Binder design notes: a nanobody against a RelE/StbE family toxin

The target is a type II toxin-antitoxin system mRNA interferase toxin of the RelE/StbE family, from Bacteria candidate phyla.

Target sequence: MTIFYAKRFLKQYQKAPKYIHESFDERLKLFLENRSHPSLHYHPLHGPFEGKVSINVTGDWRTIFLEEKNGDLRFFAIGTHSELYK

Starting nanobody: QVQLVESGGGSVQAGGSLRLSCAASGTTFGIIQMGWFRQAPGKEREGVAALDRIARFTYYADSVKGRFTVSLDNAKNTVYLQMNSLKPEDTALYYCAAATPSNVRFSVPSNYDYWGQGTQVTVSA

In silico complex, binder last:
Amino acid sequence: MTIFYAKRFLKQYQKAPKYIHESFDERLKLFLENRSHPSLHYHPLHGPFEGKVSINVTGDWRTIFLEEKNGDLRFFAIGTHSELYK
Amino acid sequence: QVQLVESGGGSVQAGGSLRLSCAASGTTFGIIQMGWFRQAPGKEREGVAALDRIARFTYYADSVKGRFTVSLDNAKNTVYLQMNSLKPEDTALYYCAAATPSNVRFSVPSNYDYWGQGTQVTVSA
Repeated sequence: MTIFYAKRFLKQYQKAPKYIHESFDERLKLFLENRSHPSLHYHPLHGPFEGKVSINVTGDWRTIFLEEKNGDLRFFAIGTHSELYK
Repeated sequence: QVQLVESGGGSVQAGGSLRLSCAASGTTFGIIQMGWFRQAPGKEREGVAALDRIARFTYYADSVKGRFTVSLDNAKNTVYLQMNSLKPEDTALYYCAAATPSNVRFSVPSNYDYWGQGTQVTVSA
């Protein structure tokens, strides 16, 4: 499994506070262990993010990624709910 | 511009241990993956271990799994390679490498933008 990052995700990650970086690591580990864990709020997206999924980083923060057929992950965005969804 | 400086190489008997260090300096902000490659005489450069700085995810060559551990000190921008249970076949020139944002696959040398000069590891029987 290889993890890839889109340019948008990297810019948003850089601007995010340290506690979001720490929560992202914890949430990714939890996702890899149990993608159905209730606290992740894993769900598919539609419209501009069609084919991608969302999980919670914190109560307010989300990350959007694609699960590729070979098991690779591609992260597209990370931000608050209001920043990512309108 | 990023500079990578390796240290910690040397000679050791089989079964011994060494710890390699690689300090990164310069404009290190954009580096998302750091890792270790090695090249023995007459062989191609191969990936050994790498660490993704975003997800803190680690990658290992099968030949070193369970014996080598890669770790990172973000405060010092330094990646380490702890090498335990060393074997003569681990003898090689070890290179530190770093990749900026792109589609980086572990063990693909052309995916890495910056390279150190290498540090020699010699394991005697």

No laboratory measurement stands behind these notes: the structures are computed, and so is every effect, judged from how a structure prediction model rates the interface. Residues are numbered sequentially along each chain.

The first mutant carries the swap F29S, tested on the starting design, which is the first incumbent (the best design so far). Binder Phe29 sits in CDR1 and rests its ring against the target's Gln14. The mutant is expected to be a stronger binder and becomes the incumbent. Ser29 makes no lasting contact with the target, so nothing new replaces the ring. Perhaps a greasy aromatic gains little beside a polar glutamine, and a small polar residue suits this edge better.

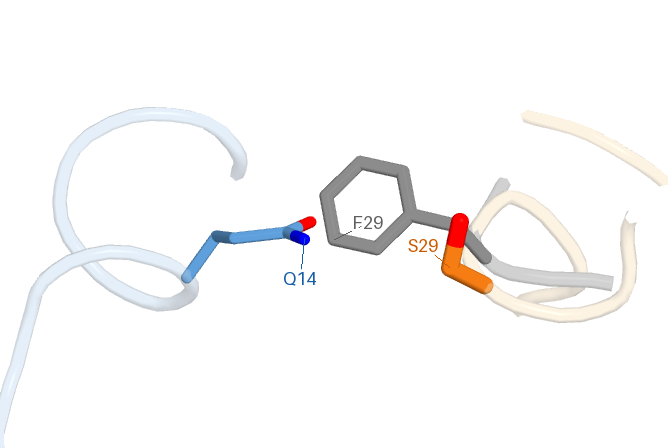
Close-up of F29S, with the old side chain in gray, the new one in orange and the target's Gln14 in blue. Throughout, dashed lines are the polar contacts of just the one model drawn; only those that persist from model to model count as bonds in the text.

Next comes F57I + Y59W + P101I. In CDR2, Phe57 packs against the target's Met1, Ile3 and Leu32, while Tyr59 packs on Thr2 and uses its side chain to hydrogen-bond the backbone of Ile3. Pro101, in CDR3, touches Leu10. This mutant ranks far lower in the predictions, and the incumbent stays. The model no longer settles on a reliable placement, so there are no new contacts to read. The swaps remove one aromatic ring and a tyrosine hydroxyl, which may matter, but the trio cannot say which change does the damage.

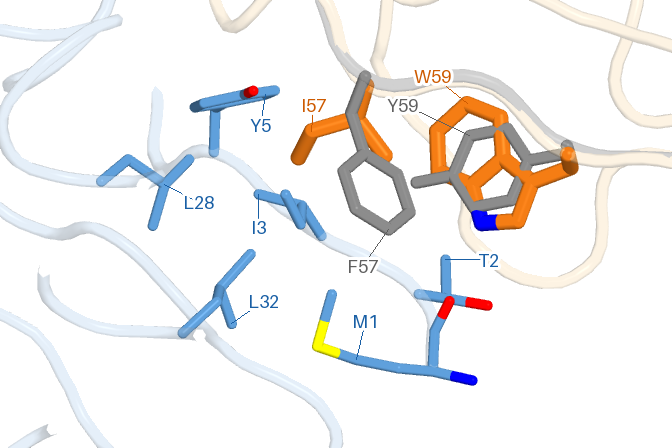
Close-up of F57I and Y59W, laid onto the earlier design's pose, with target residues Met1, Thr2, Ile3, Tyr5, Leu28 and Leu32.

The mutant I32K + R56K + R105K puts lysine at three places. Ile32 in CDR1 packs on the target's Leu10, and Arg56 in CDR2 lies against Asp25. Arg105 in CDR3 hydrogen-bonds Thr2, packs on Phe4 and forms a salt bridge with Asp72. Together the swaps are expected to hurt badly, and the incumbent is kept. Lys32 still reaches Leu10 and Lys56 pairs with Asp25, but Lys105 loses all its contacts. Elsewhere, Ile54 loses Phe9, Pro101 loses Leu10, and Asn103 loses its hydrogen bond to Arg74, while Ser102 gains Tyr5. The likeliest weak point is position 105, where lysine keeps the charge but lacks arginine's broad, flat head group; the bundle leaves that unproven.

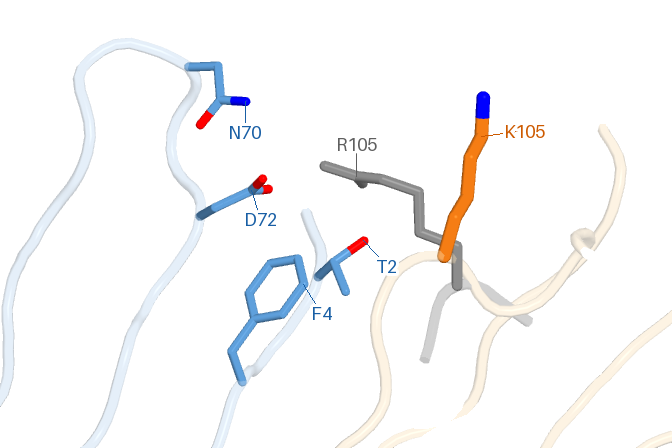
Close-up of R105K, with target residues Thr2, Phe4, Asn70 and Asp72.

S102G changes a CDR3 serine that has no steady contact with the target in the incumbent. The mutant ranks higher in the predictions and takes over as incumbent. Gly102 makes no steady contact either, though the binder's Arg56 now forms a salt bridge with the target's Asp25. The contacts give no direct explanation; glycine's small size and flexibility may let the loop settle more comfortably.

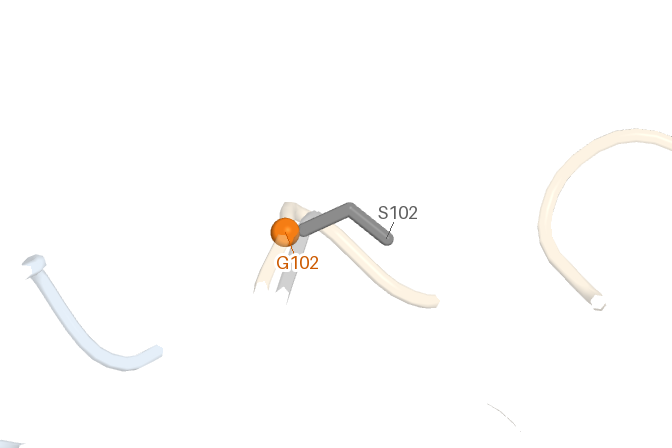
Close-up of S102G, where no target residue is close enough to be drawn.

With I32V, the CDR1 isoleucine that packs on the target's Leu10 becomes a slightly smaller valine. The prediction is a weaker binder, so the incumbent remains. Val32 still packs on Leu10, but Arg56 no longer lies against Asp25. The shorter side chain probably fills the space beside Leu10 less fully.

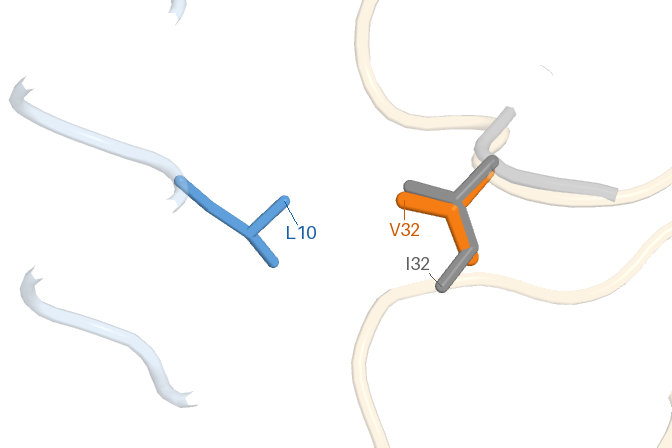
Close-up of I32V, with the target's Leu10.

I54T goes to the middle of CDR2. The side chain of Ile54 packs on the target's Tyr5, Leu10 and Tyr13, and its backbone hydrogen-bonds Tyr13. This single swap is expected to hurt severely, and the incumbent is unchanged. No trustworthy pose emerges for the mutant, so its contacts cannot be compared. Threonine is about as bulky as valine but carries a hydroxyl, and a polar group is a plausible misfit among these largely greasy neighbors.

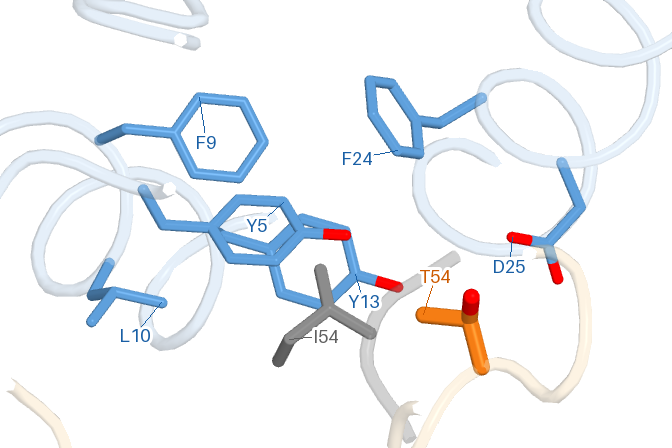
Close-up of I54T, laid onto the earlier design's pose, with target residues Tyr5, Phe9, Leu10, Tyr13, Phe24 and Asp25.

D52E lengthens an acidic side chain in CDR2. Asp52 hydrogen-bonds the target's Tyr5 and packs against it. The mutant ranks about level with the incumbent, which is therefore kept. Glu52 preserves both contacts with Tyr5, although Ala55 loses its backbone hydrogen bond to that same tyrosine and Arg56 loses its packing on Asp25. The shared acid group is probably why the two residues are nearly interchangeable here.

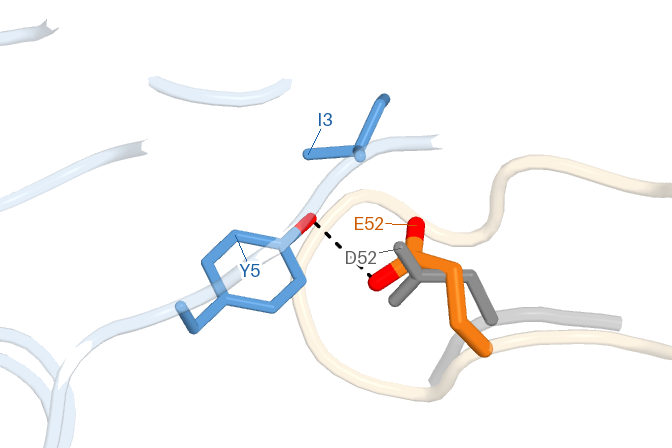
Close-up of D52E, with target residues Ile3 and Tyr5.

The next mutant combines F57Y + P101G + P109E. Phe57 packs on the target's Met1, Ile3 and Leu32, Pro101 packs on Leu10, and Pro109, also in CDR3, has no steady contact. The trio is predicted to be a stronger binder and becomes the incumbent. Tyr57 keeps all three of Phe57's partners, while Gly101 and Glu109 touch nothing steadily. Nearby, Ile32 gains Tyr5, Ile54 gains Phe24, and Gly102 gains a backbone-to-backbone hydrogen bond with Tyr5. In exchange, Ile54 loses Leu10 and its backbone bond to Tyr13, and Ala55 loses its bond to Tyr5. Tyrosine keeps the aromatic ring at 57, and glycine may loosen the loop at 101, but credit cannot be divided among the three.

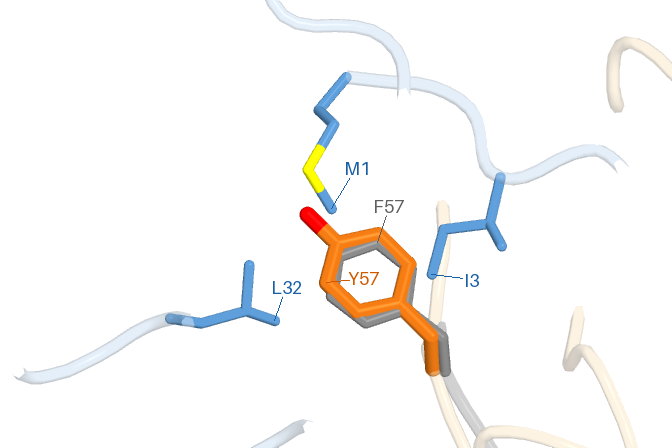
Close-up of F57Y, with target residues Met1, Ile3 and Leu32.

I54L exchanges one greasy residue for another of the same size. Ile54 now packs on the target's Tyr5, Phe9, Tyr13 and Phe24. The predictions place the mutant roughly equal to the incumbent, which stays. Leu54 holds Tyr5 and Tyr13 but not Phe9 or Phe24. Equal size and greasiness probably offset the altered shape.

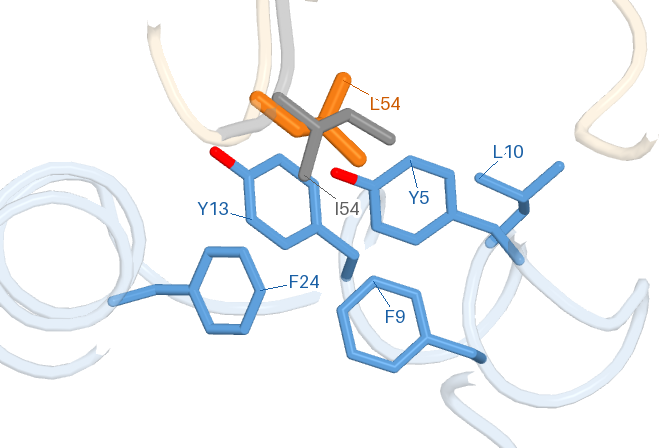
Close-up of I54L, with target residues Tyr5, Phe9, Leu10, Tyr13 and Phe24.

Y59M replaces the CDR2 tyrosine that packs on the target's Thr2 and hydrogen-bonds the backbone of Ile3 through its side chain. The swap is expected to hurt, so the incumbent holds. Met59 only grazes Met1, and Tyr57 loses Leu32. Methionine is greasy and fairly long, but it has neither a ring nor a hydroxyl, which likely accounts for the loss.

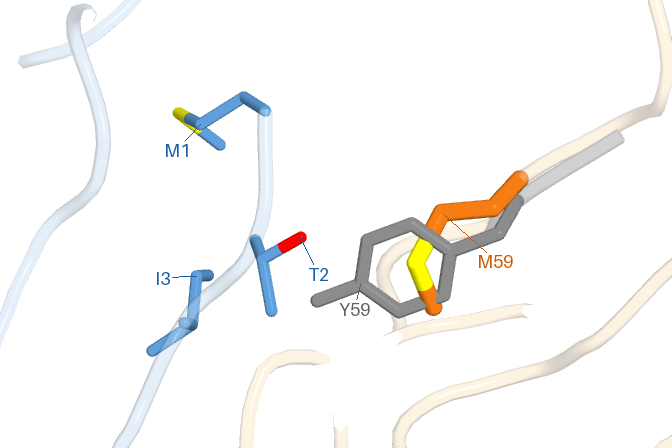
Close-up of Y59M, with target residues Met1, Thr2 and Ile3.

G102I puts a branched, greasy side chain on the CDR3 glycine whose backbone pairs with that of the target's Tyr5. The mutant ranks lower in the predictions and is set aside. Ile102 packs on Lys7 instead, and the backbone hydrogen bond is gone. The added bulk may keep the loop from sitting as close as before.

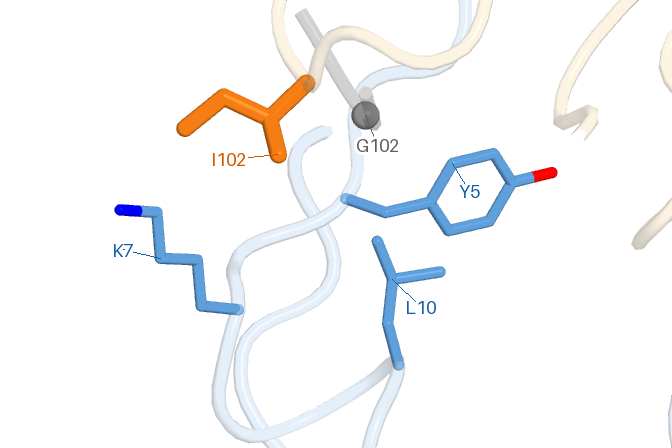
Close-up of G102I, with target residues Tyr5, Lys7 and Leu10.

The mutant D52Y + Y59R + G102R alters three contact positions. Asp52 hydrogen-bonds and packs on the target's Tyr5, Tyr59 packs on Thr2 and hydrogen-bonds the backbone of Ile3, and Gly102 shares its backbone bond with Tyr5. It is expected to be a far weaker binder, and the incumbent stays. The predicted placement is too uncertain to yield contacts. The swaps remove an acid and a tyrosine and add two large positive charges, any of which could be to blame.

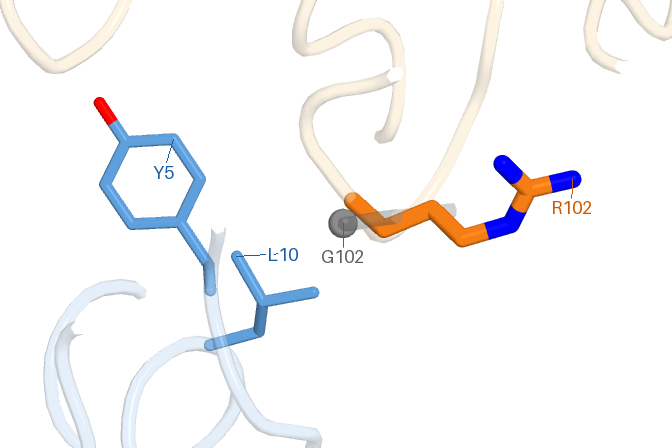
Close-up of G102R, laid onto the earlier design's pose, with target residues Tyr5 and Leu10.

I54N tests a polar amide where Ile54 packs on the target's Tyr5, Phe9, Tyr13 and Phe24. The prediction is a weaker binder, and the incumbent is retained. Asn54 still packs on Tyr5 and Tyr13, and its backbone hydrogen-bonds Tyr13, yet Phe9 and Phe24 are lost. Since Leu54 loses the same two without a clear penalty, the amide's polarity is the likelier problem.

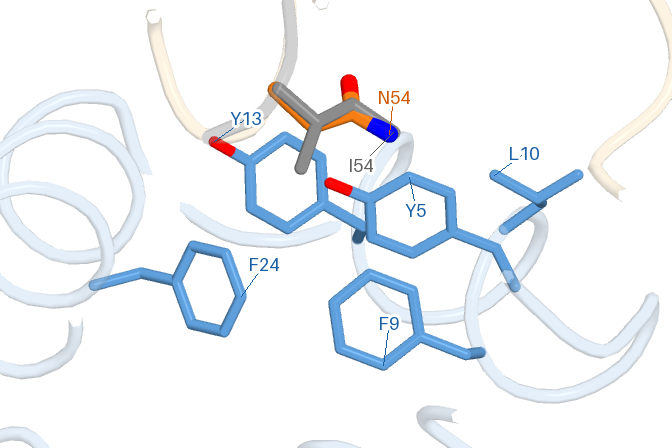
Close-up of I54N, with target residues Tyr5, Phe9, Leu10, Tyr13 and Phe24.

G102A adds just a methyl group to the glycine that shares a backbone hydrogen bond with the target's Tyr5. Even so, the mutant is predicted to bind less well, and the incumbent remains. Ala102 keeps that bond, so the listed contacts do not explain the drop. One possibility is that the loop needs glycine's freedom at this point.

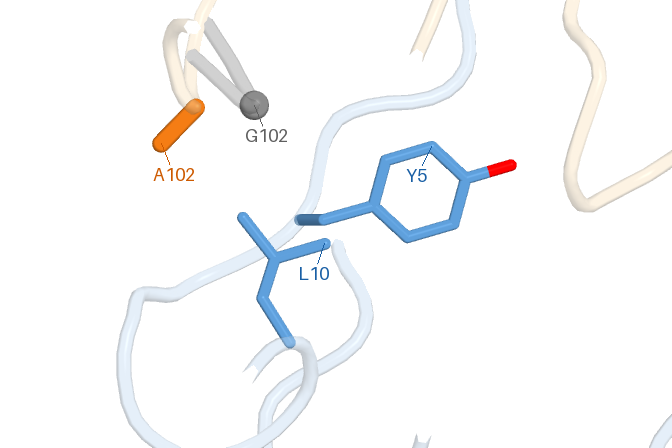
Close-up of G102A, with target residues Tyr5 and Leu10.

Y59L returns to the tyrosine that packs on the target's Thr2 and hydrogen-bonds the backbone of Ile3. The mutant ranks lower in the predictions, leaving the incumbent in place. Leu59 makes only slight contact with Met1, and Arg105 loses its packing on Phe4. As with methionine, a greasy side chain without ring or hydroxyl seems a poor substitute.

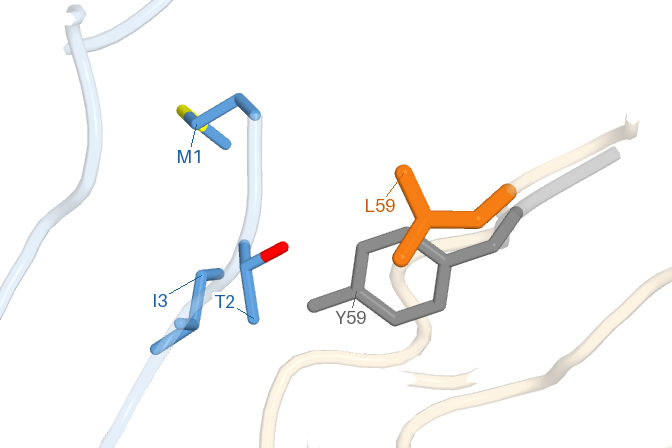
Close-up of Y59L, with target residues Met1, Thr2 and Ile3.

S29P + I54N + Y57D spans two loops. Ser29 has no steady contact, Ile54 packs on the target's Tyr5, Phe9, Tyr13 and Phe24, and Tyr57 packs on Met1, Ile3 and Leu32. The combination is expected to hurt severely, and the incumbent is kept. The model gives no dependable pose. I54N alone is already predicted to weaken binding; placing a charged aspartate among greasy residues may add to the harm, though proline's share is unknown.

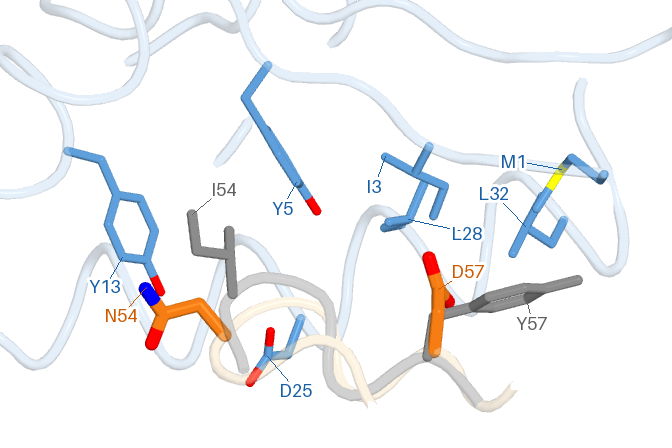
Close-up of I54N and Y57D, laid onto the earlier design's pose, with target residues Met1, Ile3, Tyr5, Tyr13, Asp25, Leu28 and Leu32.

I54F + G102E + N103F enlarges three side chains. Ile54 packs on the target's Tyr5, Phe9, Tyr13 and Phe24, Gly102 pairs through its backbone with Tyr5, and Asn103 in CDR3 packs on Phe4. The mutant ranks far lower in the predictions, so the incumbent stands. Phe54 packs on Tyr5, Leu10 and Tyr13, Glu102 keeps the backbone bond and adds Lys7, and Phe103 touches Phe4 and Arg74. Contacts are plentiful, so their number does not explain the result; the added bulk may fit poorly, but no one swap can be singled out.

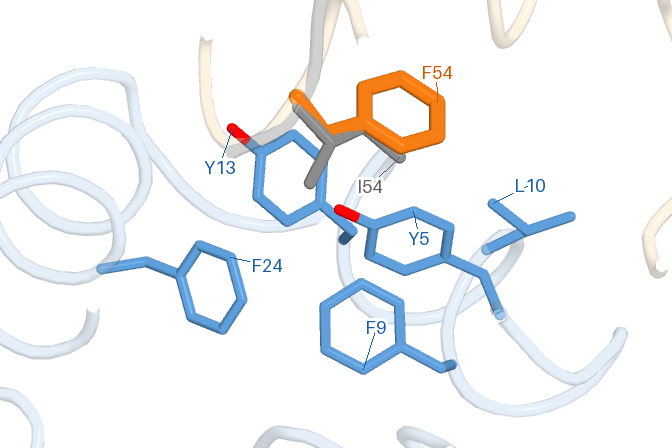
Close-up of I54F, with target residues Tyr5, Phe9, Leu10, Tyr13 and Phe24.

The overall best is therefore the mutant that took the lead with F57Y + P101G + P109E, built on F29S and S102G. It is predicted to be a far stronger binder than the starting design.

Final nanobody: QVQLVESGGGSVQAGGSLRLSCAASGTTSGIIQMGWFRQAPGKEREGVAALDRIARYTYYADSVKGRFTVSLDNAKNTVYLQMNSLKPEDTALYYCAAATGGNVRFSVESNYDYWGQGTQVTVSA

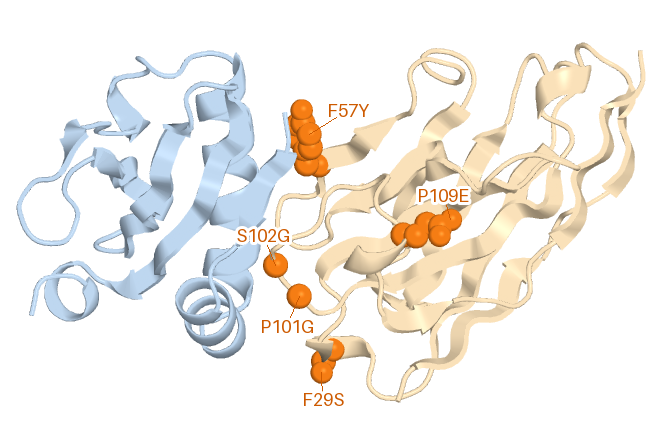
The whole final complex, with the target in pale blue, the binder in pale orange and the side chains that differ from the start as orange spheres.

What does this target want from a binder? The predictions favor a greasy, mid-sized residue at 54, facing the target's Tyr5, Phe9, Tyr13 and Phe24: isoleucine and leucine rank alike, while threonine and asparagine rank lower. Position 59 favors tyrosine, which combines a ring with a hydrogen bond near Thr2 and Ile3; leucine and methionine both fall short. At 57, an aromatic ring suits Met1, Ile3 and Leu32, though the evidence comes only from combined swaps.

Position 102 favors glycine over serine, alanine and isoleucine, so side chains there are best avoided. At 32, isoleucine is preferred to valine beside Leu10. An acid at 52 serves Tyr5, whether aspartate or glutamate. Arginine at 105 looks worth keeping for Thr2, Phe4 and Asp72, and a positive charge at 56 can pair with Asp25, but lysine was tried at both only within one combination. At the edge, serine is favored over phenylalanine at 29. The roles of Gly101 and Glu109 remain unresolved, since they arrived together with Tyr57.